Designing a nanobody against a monoamine oxidase from Paracoccaceae

Target, possibly a single domain of the monoamine oxidase: MSLFYEDVQTGASYTTPVHRITETDIADFCRLTRDHHPLHTDAAYARGAGFPGLIAHGLYGLALMEGLKTELHLYDESSIASLGWDKVRFRTPLLANDIVHVEMDFVAKRESRGRGVVTEAVRLMRGADVVMDAEHVSLIRIRG

Starting nanobody, numbered sequentially along the chain: EVQLVESGGGLVQAGGSLRLSCVASGITISGNIMAWYRQPPGNERDWVATIGDVWTLYADSVKGRFTVSRDNAKNTLYLQMNSLEPEDTATYYCWDAKNKIWGQGTLVTVSS

Modelled complex:
């Protein structure tokens, strides 16, 4: 099922299943992005910096928020484009072996030039702790 | 001389509370990543909690029971330990990650 502009209800909330962040995931993100900072690659370095082990990139957390959100299949037939991310805040370090999930709310929508512009409040959660939060702006079809 | 000095350890009954202090001299701890570790008798040193400028992290075994904080005016790191259990028995150490220094440790004994 896919939400078109008319189907989006401001205040509606969604929660993804949980996901475990693995050291392999972090290593793959290093490879793809070329960010091999020792905090992400060397557990002894990370422990010397005061962390219990490897930490994930903040941008990995942002990418994961979108990936997990897409598994809700909210826009499969209606999505036109992502217009951007706003107000990105990294609240706590994201660690290897963290178990996380995404919480999302529709916070606003408006019609623009025959298309729907939807603002989503998105949070990456570790249990009850907010690891990071942002707003995502989606461009979606109007059913008509 | 640069040093970290822990205090506040002692004997406490299960379910009780203690507040550990780690006073820094010769360095300023404001904004440093600092951590608490503990070494149970006969075991290796385990990570307990870390504090950064605007965030804290906790080991699963202490989350919800322990709180790390700091008072920049007193140049002191704290560990508030509530709902203590016998498995919390250990020597507790503070660590300054910026300067790579350990405190001397303070013993906490939790009796059943």
């Amino acid at each position: 099922m896919s939400l078109f502009y008319e189907d989006v209800q401001t205040g509606a909330s969604y929660t993804t299943p949980v996901h475990r962040i693995t050291e392999t995931d972090i290593a793959d993100f290093c490879r793809l992005t070329r960010d091999h900072h020792p905090l992400h690659t060397d557990a002894a370095y990370a422990r010397g910096a005061g962390f219990p082990g490897l930490i994930a990139h903040g941008l990995y957390g942002l990418a994961l928020m979108e990936g997990l959100k897409t598994e809700l299949h909210l826009y499969d037939e209606s999505s036109i484009a992502s217009l951007g991310w706003d107000k990105v805040r990294f609240r706590t370090p994201l660690l290897a072996n963290d178990i996380v999930h995404v919480e999302m709310d529709f916070v606003a929508k408006r019609e623009s030039r025959g298309r729907g512009v939807v603002t989503e409040a998105v949070r990456l959660m570790r249990g009850a702790d907010v690891v990071m939060d942002a707003e995502h702006v989606s461009l979606i079809r109007i059913r008509g | 001389e640069v040093q970290l000095v822990e205090s506040g350890g002692g004997l406490v009954q299960a379910g009780g509370s203690l507040r550990l202090s780690c006073v820094a001299s010769g360095i300023t701890i404001s904004g440093n990543i600092m951590a608490w570790y503990r070494q149970p008798p006969g075991n290796e040193r385990d990570w307990v909690a870390t504090i950064g400028d605007v965030w804290t992290l906790y080991a699963d075994s202490v989350k919800g029971r322990f709180t790390v904080s700091r008072d920049n005016a007193k140049n002191t790191l704290y560990l508030q330990m509530n709902s203590l259990e016998p498995e919390d028995t250990a020597t507790y150490y503070c660590w300054d990650a910026k300067n790579k220094i350990w405190g001397q440790g303070t013993l906490v004994t939790v009796s059943s």

None of these binders has been made or tested, and all structures and binding effects are predictions.

Mutant 1. What do Trp55Arg, Leu57Tyr and Lys100Ser do together? In CDR2, Trp55 packs against target Phe51, Thr92 and Pro93, and Leu57 against Phe51, Pro93 and Leu95. In CDR3, Lys100 hydrogen-bonds to the target's Gly48 backbone. Result: Predicted binding is greatly reduced, with no reliable pose. Three contacting residues change at once, so none can be singled out.

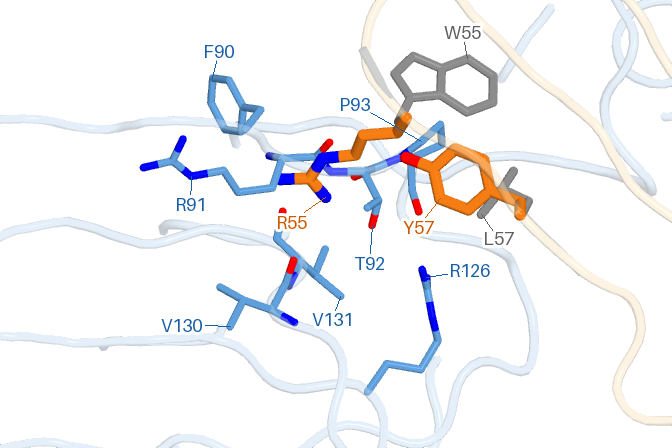
Leu57Tyr and Trp55Arg overlaid on the parent's pose near target Thr92, Pro93 and Arg126, with old side chains gray, new ones orange and target residues blue. These views use one predicted model apiece and draw its polar contacts as dashes; the description keeps to bonds found in a majority of the models.

Mutant 2. How does Thr50Leu fare? Thr50, in CDR2, hydrogen-bonds to the backbone of target Gly50. Result: The mutant scores far below the parent and cannot be placed with confidence. Leucine lacks the hydroxyl and is longer, either of which could matter.

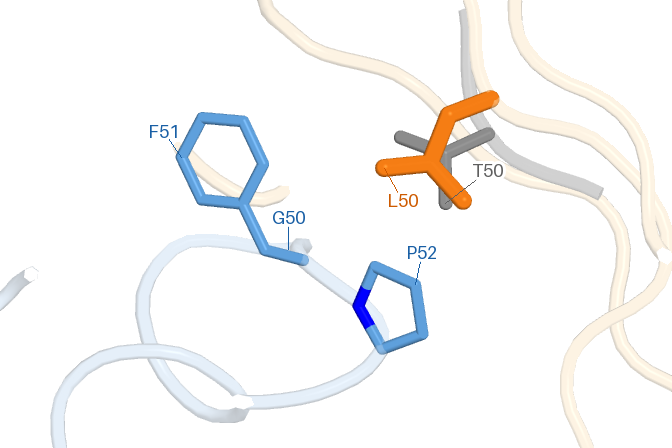
Thr50Leu beside target Gly50, Phe51 and Pro52.

Mutant 3. What follows from Trp55Asp with Ala97Val? Trp55 covers target Phe51, Thr92 and Pro93, while Ala97 in CDR3 rests on target Ala49. Result: The pair is predicted to be severely damaging, and the pose is uncertain. A small, charged aspartate probably covers that largely nonpolar patch poorly, though valine may contribute.

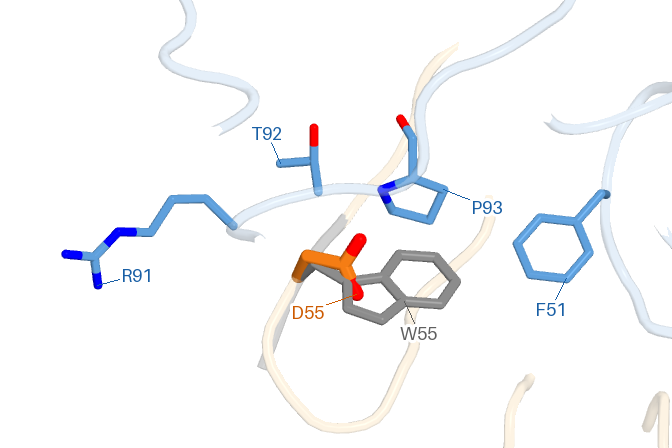
Trp55Asp overlaid on the parent's pose near target Phe51, Thr92 and Pro93.

Mutant 4. What does Leu57Tyr do alone? Leu57 lies against target Phe51, Pro93 and Leu95. Result: By the model, this mutant is much less likely to bind, and no convincing pose emerges. Tyrosine's rigid ring may not fit where leucine does. This replacement could by itself account for mutant 1.

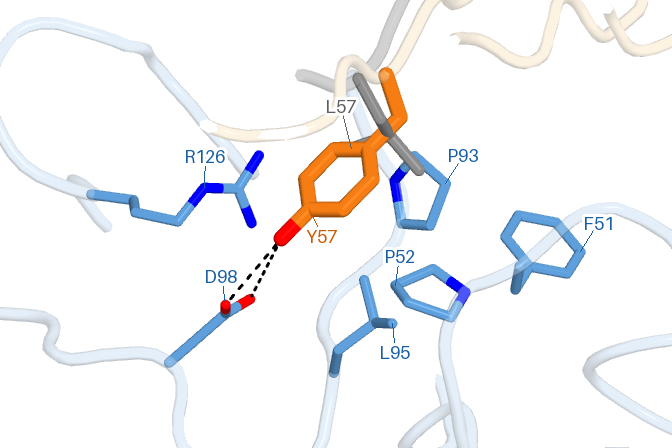
Leu57Tyr among target Phe51, Pro52, Pro93 and Leu95.

Mutant 5. What happens with Thr50Lys and Leu57Arg? Thr50 bonds to the target's Gly50 backbone, and Leu57 touches target Phe51, Pro93 and Leu95. Result: The mutant comes out far behind in the prediction, without a dependable pose. Long, charged side chains likely suit this nonpolar surface badly.

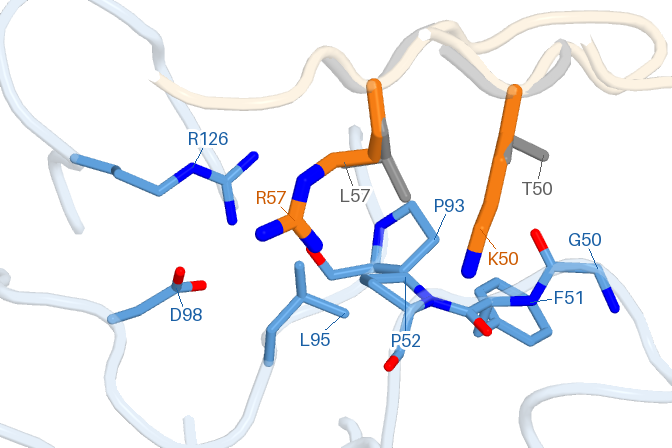
Leu57Arg and Thr50Lys overlaid on the parent's pose near target Gly50, Pro52, Pro93 and Arg126.

Mutant 6. How does Trp55Tyr compare with the parent? The tryptophan spans target Phe51, Thr92 and Pro93. Result: Predicted binding is reduced, and the model cannot settle on a pose. Aromatic character alone seems insufficient, perhaps because the patch needs tryptophan's broader ring system.

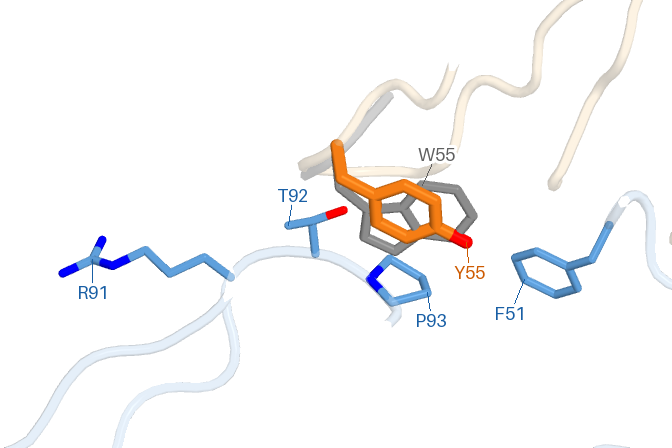
Trp55Tyr near target Phe51, Thr92 and Pro93.

Mutant 7. What is the effect of Thr50Val? The threonine hydrogen-bonds to the target's Gly50 backbone. Result: Predicted binding is improved, and this mutant becomes the parent. Val50 packs on target Pro52. Leu57 shifts from target Phe51 to Pro52, and Ala97 loosens from target Ala49. Valine keeps threonine's shape without its hydroxyl, suggesting that leucine's problem was its size or shape.

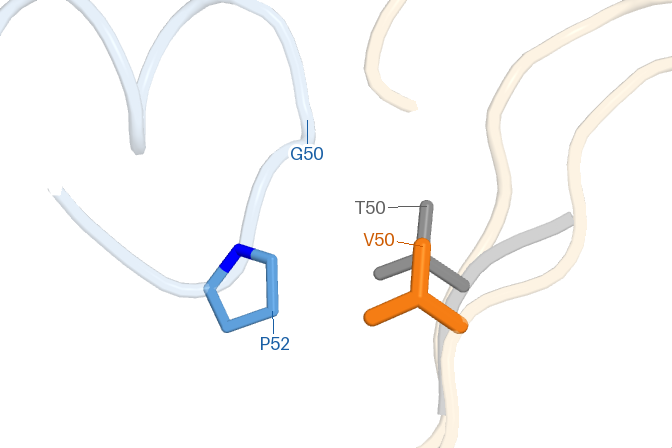
Thr50Val beside target Gly50 and Pro52.

Mutant 8. What comes of Ile33His, Leu57Asn and Ala97Ser? Ile33, in CDR1, packs on target Gly50 and Phe51, and Leu57 on Pro52, Pro93 and Leu95. Ala97 grazes the target from Gly48 to Gly50. Result: The mutant scores far below its parent, with no trustworthy pose. All three replacements add polarity, and losing leucine's nonpolar packing is one plausible cause.

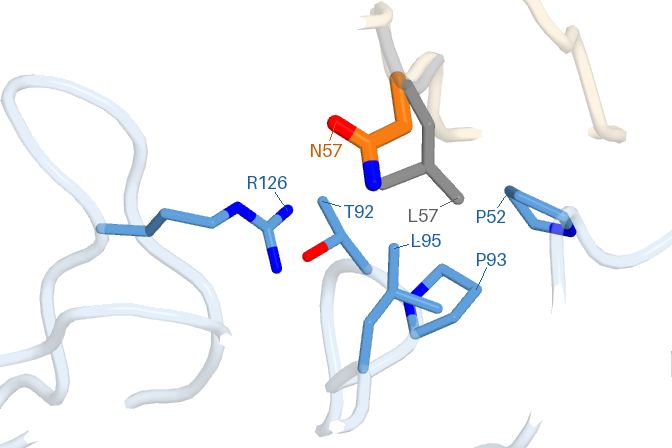
Leu57Asn overlaid on the parent's pose near target Pro52, Pro93 and Leu95.

Mutant 9. How do Thr56Ile, Leu57Tyr and Ala97Glu act together? Thr56 in CDR2 brushes target Thr92, Leu57 packs on Pro52, Pro93 and Leu95, and Ala97 skims Gly48 to Gly50. Result: Predicted binding is sharply reduced, and the placement is unresolved. Tyr57 is the likeliest cause, given mutant 4.

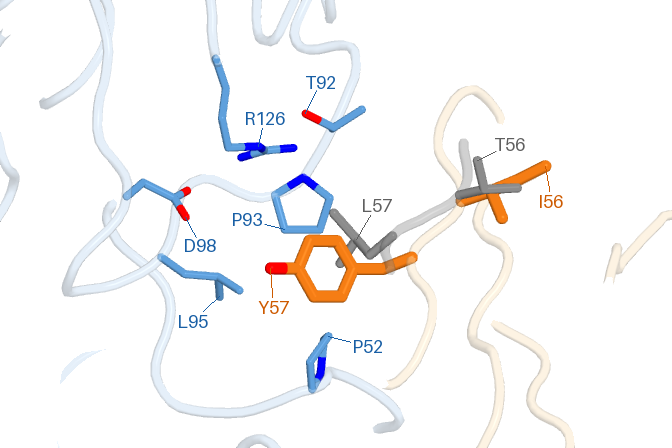
Leu57Tyr and Thr56Ile near target Pro52, Thr92, Pro93 and Leu95.

Mutant 10. What does Val54Asp change? Val54, in CDR2, makes only glancing contact with target Arg91. Result: Predicted binding is essentially unchanged, and the parent is kept. Asp54 is just as marginal and forms no salt bridge with the arginine. Opposite charges nearby do not guarantee a pairing.

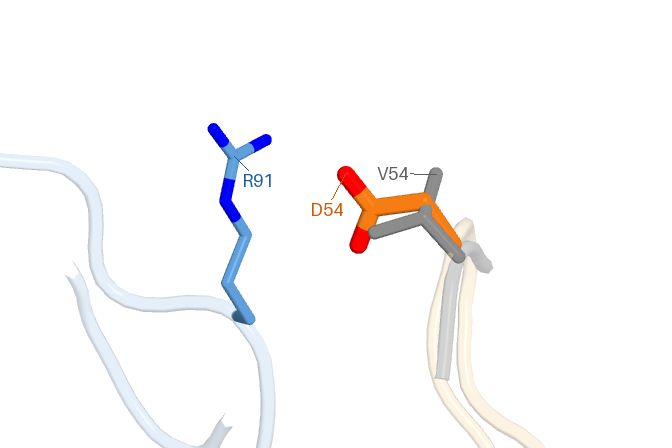
Val54Asp near target Arg91.

Mutant 11. Where do Ile33Asn and Ala97Gly lead? Ile33 packs on target Gly50 and Phe51, while Ala97 lightly touches Gly48 to Gly50. Result: The mutant comes out behind in the prediction. Asn33 hydrogen-bonds to the target's Ala49 backbone and packs on Gly50, but leaves Phe51. Gly97 stays marginal. The new bond may not repay the lost packing or glycine's added flexibility.

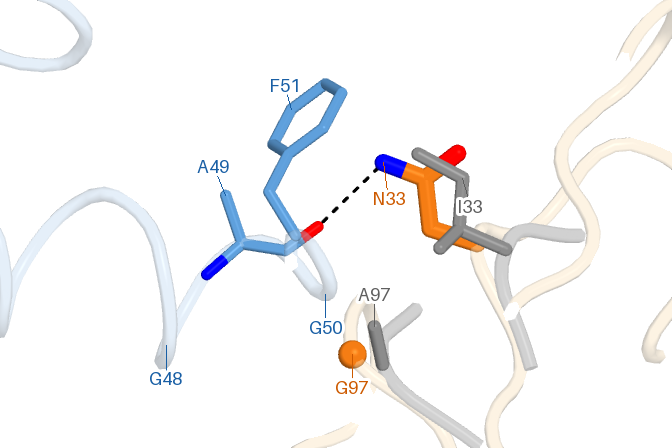
Ile33Asn and Ala97Gly along target Gly48 to Phe51.

Mutant 12. What if Trp95Tyr joins Ile33Asn and Ala97Gly? Trp95, in CDR3, has no consistent target contact; Ile33 and Ala97 start as in mutant 11. Result: The trio is predicted to be advantageous and becomes the parent. Tyr95 hydrogen-bonds to the target's Gly48 backbone and packs on Gly48 and Gly50, while Asn33 bonds to the Ala49 backbone. Framework Trp47 gains a bond to the target's Gly50 backbone, and Val50 and Leu57 move from target Pro52 to Gly50 and Phe51, respectively. Only Tyr95 separates this mutant from the previous one, so it earns the credit in this background. Its ring and hydroxyl probably suit the backbone that the target's glycines leave exposed.

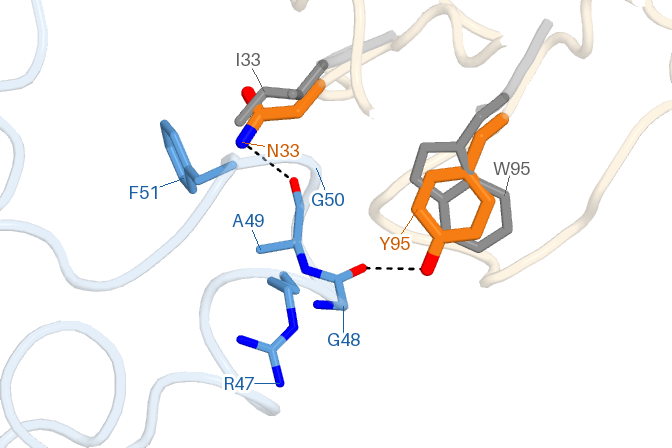
Ile33Asn and Trp95Tyr along target Arg47 to Phe51.

Mutant 13. What do Asn33Leu, Ala35Leu and Tyr95Met bring? Asn33 and Tyr95 bond to the backbone of target Ala49 and Gly48, respectively, and Ala35 in CDR1 brushes target Gly50. Result: The model rates the mutant far less likely to bind and finds no clear pose. Both side-chain hydrogen bonds are forfeited, and Leu35 may crowd the interface.

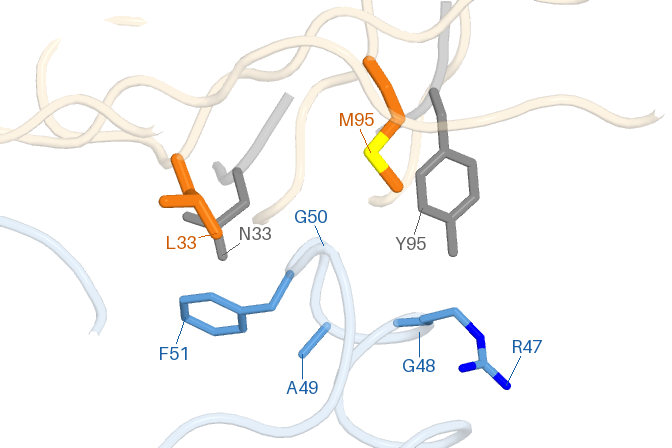
Tyr95Met and Asn33Leu along target Arg47 to Phe51.

Mutant 14. How do Val54Asp, Trp55Phe and Tyr95Trp fare? Val54 grazes target Arg91, Trp55 covers Phe51, Thr92 and Pro93, and Tyr95 engages Gly48 and Gly50. Result: The combination is predicted to be highly damaging. Phe55 keeps the same partners, and Val50 gains target Phe51. Trp95 bonds to and packs on target Gly48 but loses Gly50. Asp54, still marginal, was tolerated earlier, so the aromatic swaps are the likelier causes.

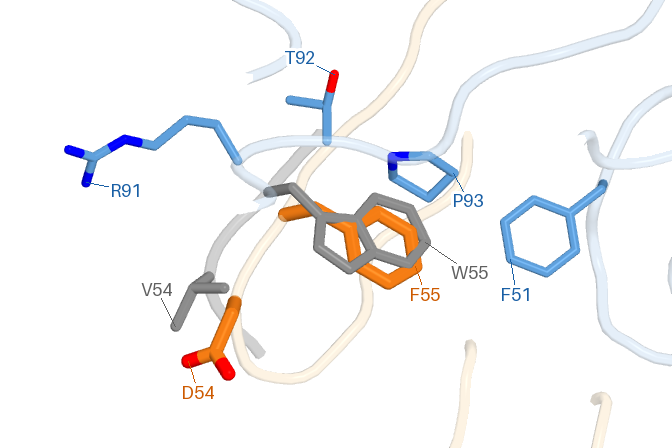
Trp55Phe and Val54Asp near target Phe51, Arg91, Thr92 and Pro93.

Mutant 15. What about Asp53Val, Thr56Ile and Tyr95Trp? Asp53 in CDR2 has no lasting target contact, Thr56 brushes target Thr92, and Tyr95 engages Gly48 and Gly50. Result: This mutant scores far below the parent. Val53 and Ile56 add no contacts. Trp95 bonds to the target's Arg47 backbone and packs on Gly48 alone. Amid other shifts, Trp47 loses its hydrogen bond and Trp55 leaves target Thr92. Mutants 11, 14 and 15 together suggest that tryptophan fits position 95 less well than tyrosine.

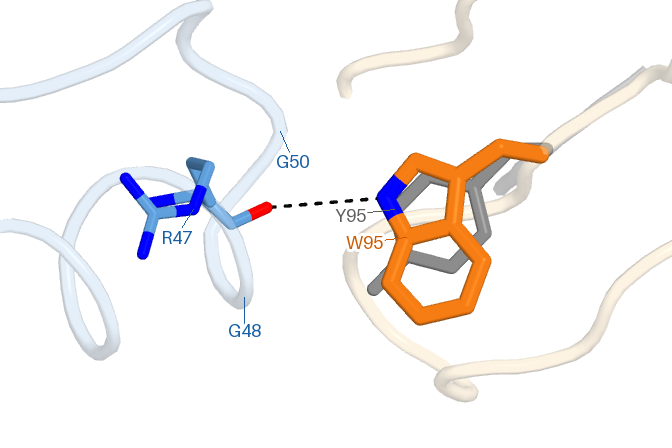
Tyr95Trp beside target Arg47, Gly48 and Gly50.

Mutant 16. What follows Asn33Glu with Val54Phe? Asn33 bonds to the target's Ala49 backbone, and Val54 skims target Arg91. Result: Predicted binding is reduced. Glu33 packs on target Phe51 but loses the bond, while Phe54 remains peripheral. Glutamate cannot donate a hydrogen bond to a backbone carbonyl, which may explain the loss.

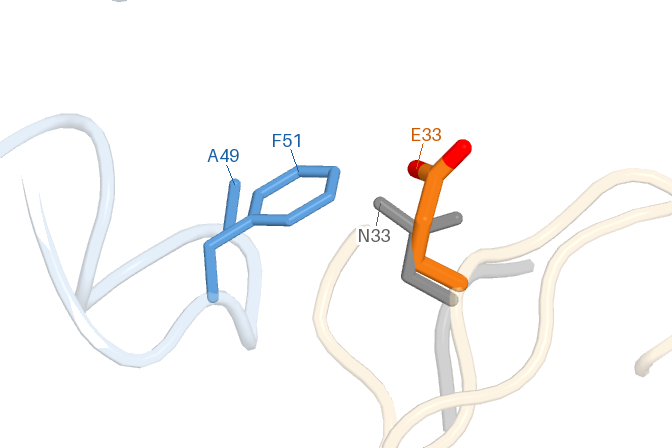
Asn33Glu near target Ala49 and Phe51.

Mutant 17. What follows Ala35Val with Val54Phe? Ala35 only just reaches target Gly50, as Val54 does target Arg91. Result: The mutant comes out ahead in the prediction and replaces the parent. Val35 and Asn33 now pack on target Gly50, while Phe54 grazes Phe90 and Arg91. Val50 and Leu57 return to target Pro52, and Trp47 loses its hydrogen bond. Valine plausibly fills a small gap, but neither replacement is tried alone.

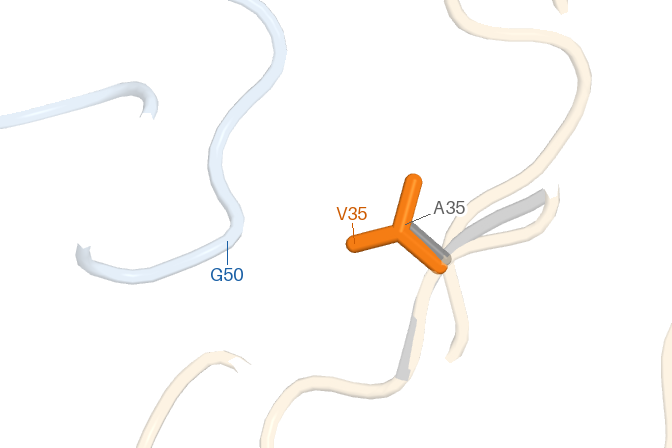
Ala35Val beside target Gly50.

Mutant 17 is the best design overall, carrying Ile33Asn, Ala35Val, Thr50Val, Val54Phe, Trp95Tyr and Ala97Gly. It scores far above the start, with a confidently predicted interface.

Final sequence: EVQLVESGGGLVQAGGSLRLSCVASGITISGNNMVWYRQPPGNERDWVAVIGDFWTLYADSVKGRFTVSRDNAKNTLYLQMNSLEPEDTATYYCYDGKNKIWGQGTLVTVSS

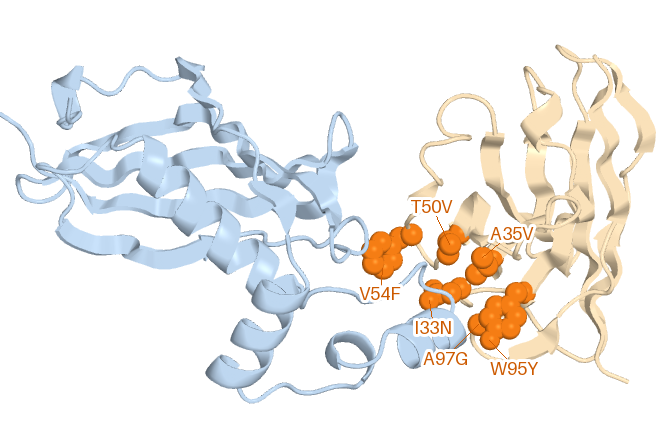
The final complex, with the target pale blue, the binder pale orange and side chains that differ from the start as orange spheres.

What does this target want from a binder? Along target Gly48 to Gly50, the predictions favor backbone hydrogen bonds and close packing, supplied by binder Tyr95, Asn33 and Val35, with Lys100 also bonding to Gly48. Asn33 appears in favored designs only alongside Tyr95.

Over target Phe51, Pro52, Thr92 and Pro93, they favor nonpolar side chains of particular shapes: broad Trp55, aliphatic Leu57 and compact Val50. Framework Trp47 also packs on Pro52 and Lys63 forms a salt bridge with target Asp129, though neither is varied. Binder position 54 appears permissive.

The predictions argue against leucine at binder position 50, tyrosine at 55 or 57, and tryptophan at 95. Less certainly, since such replacements always come with others, they disfavor charged side chains at 33, 50, 55 and 57.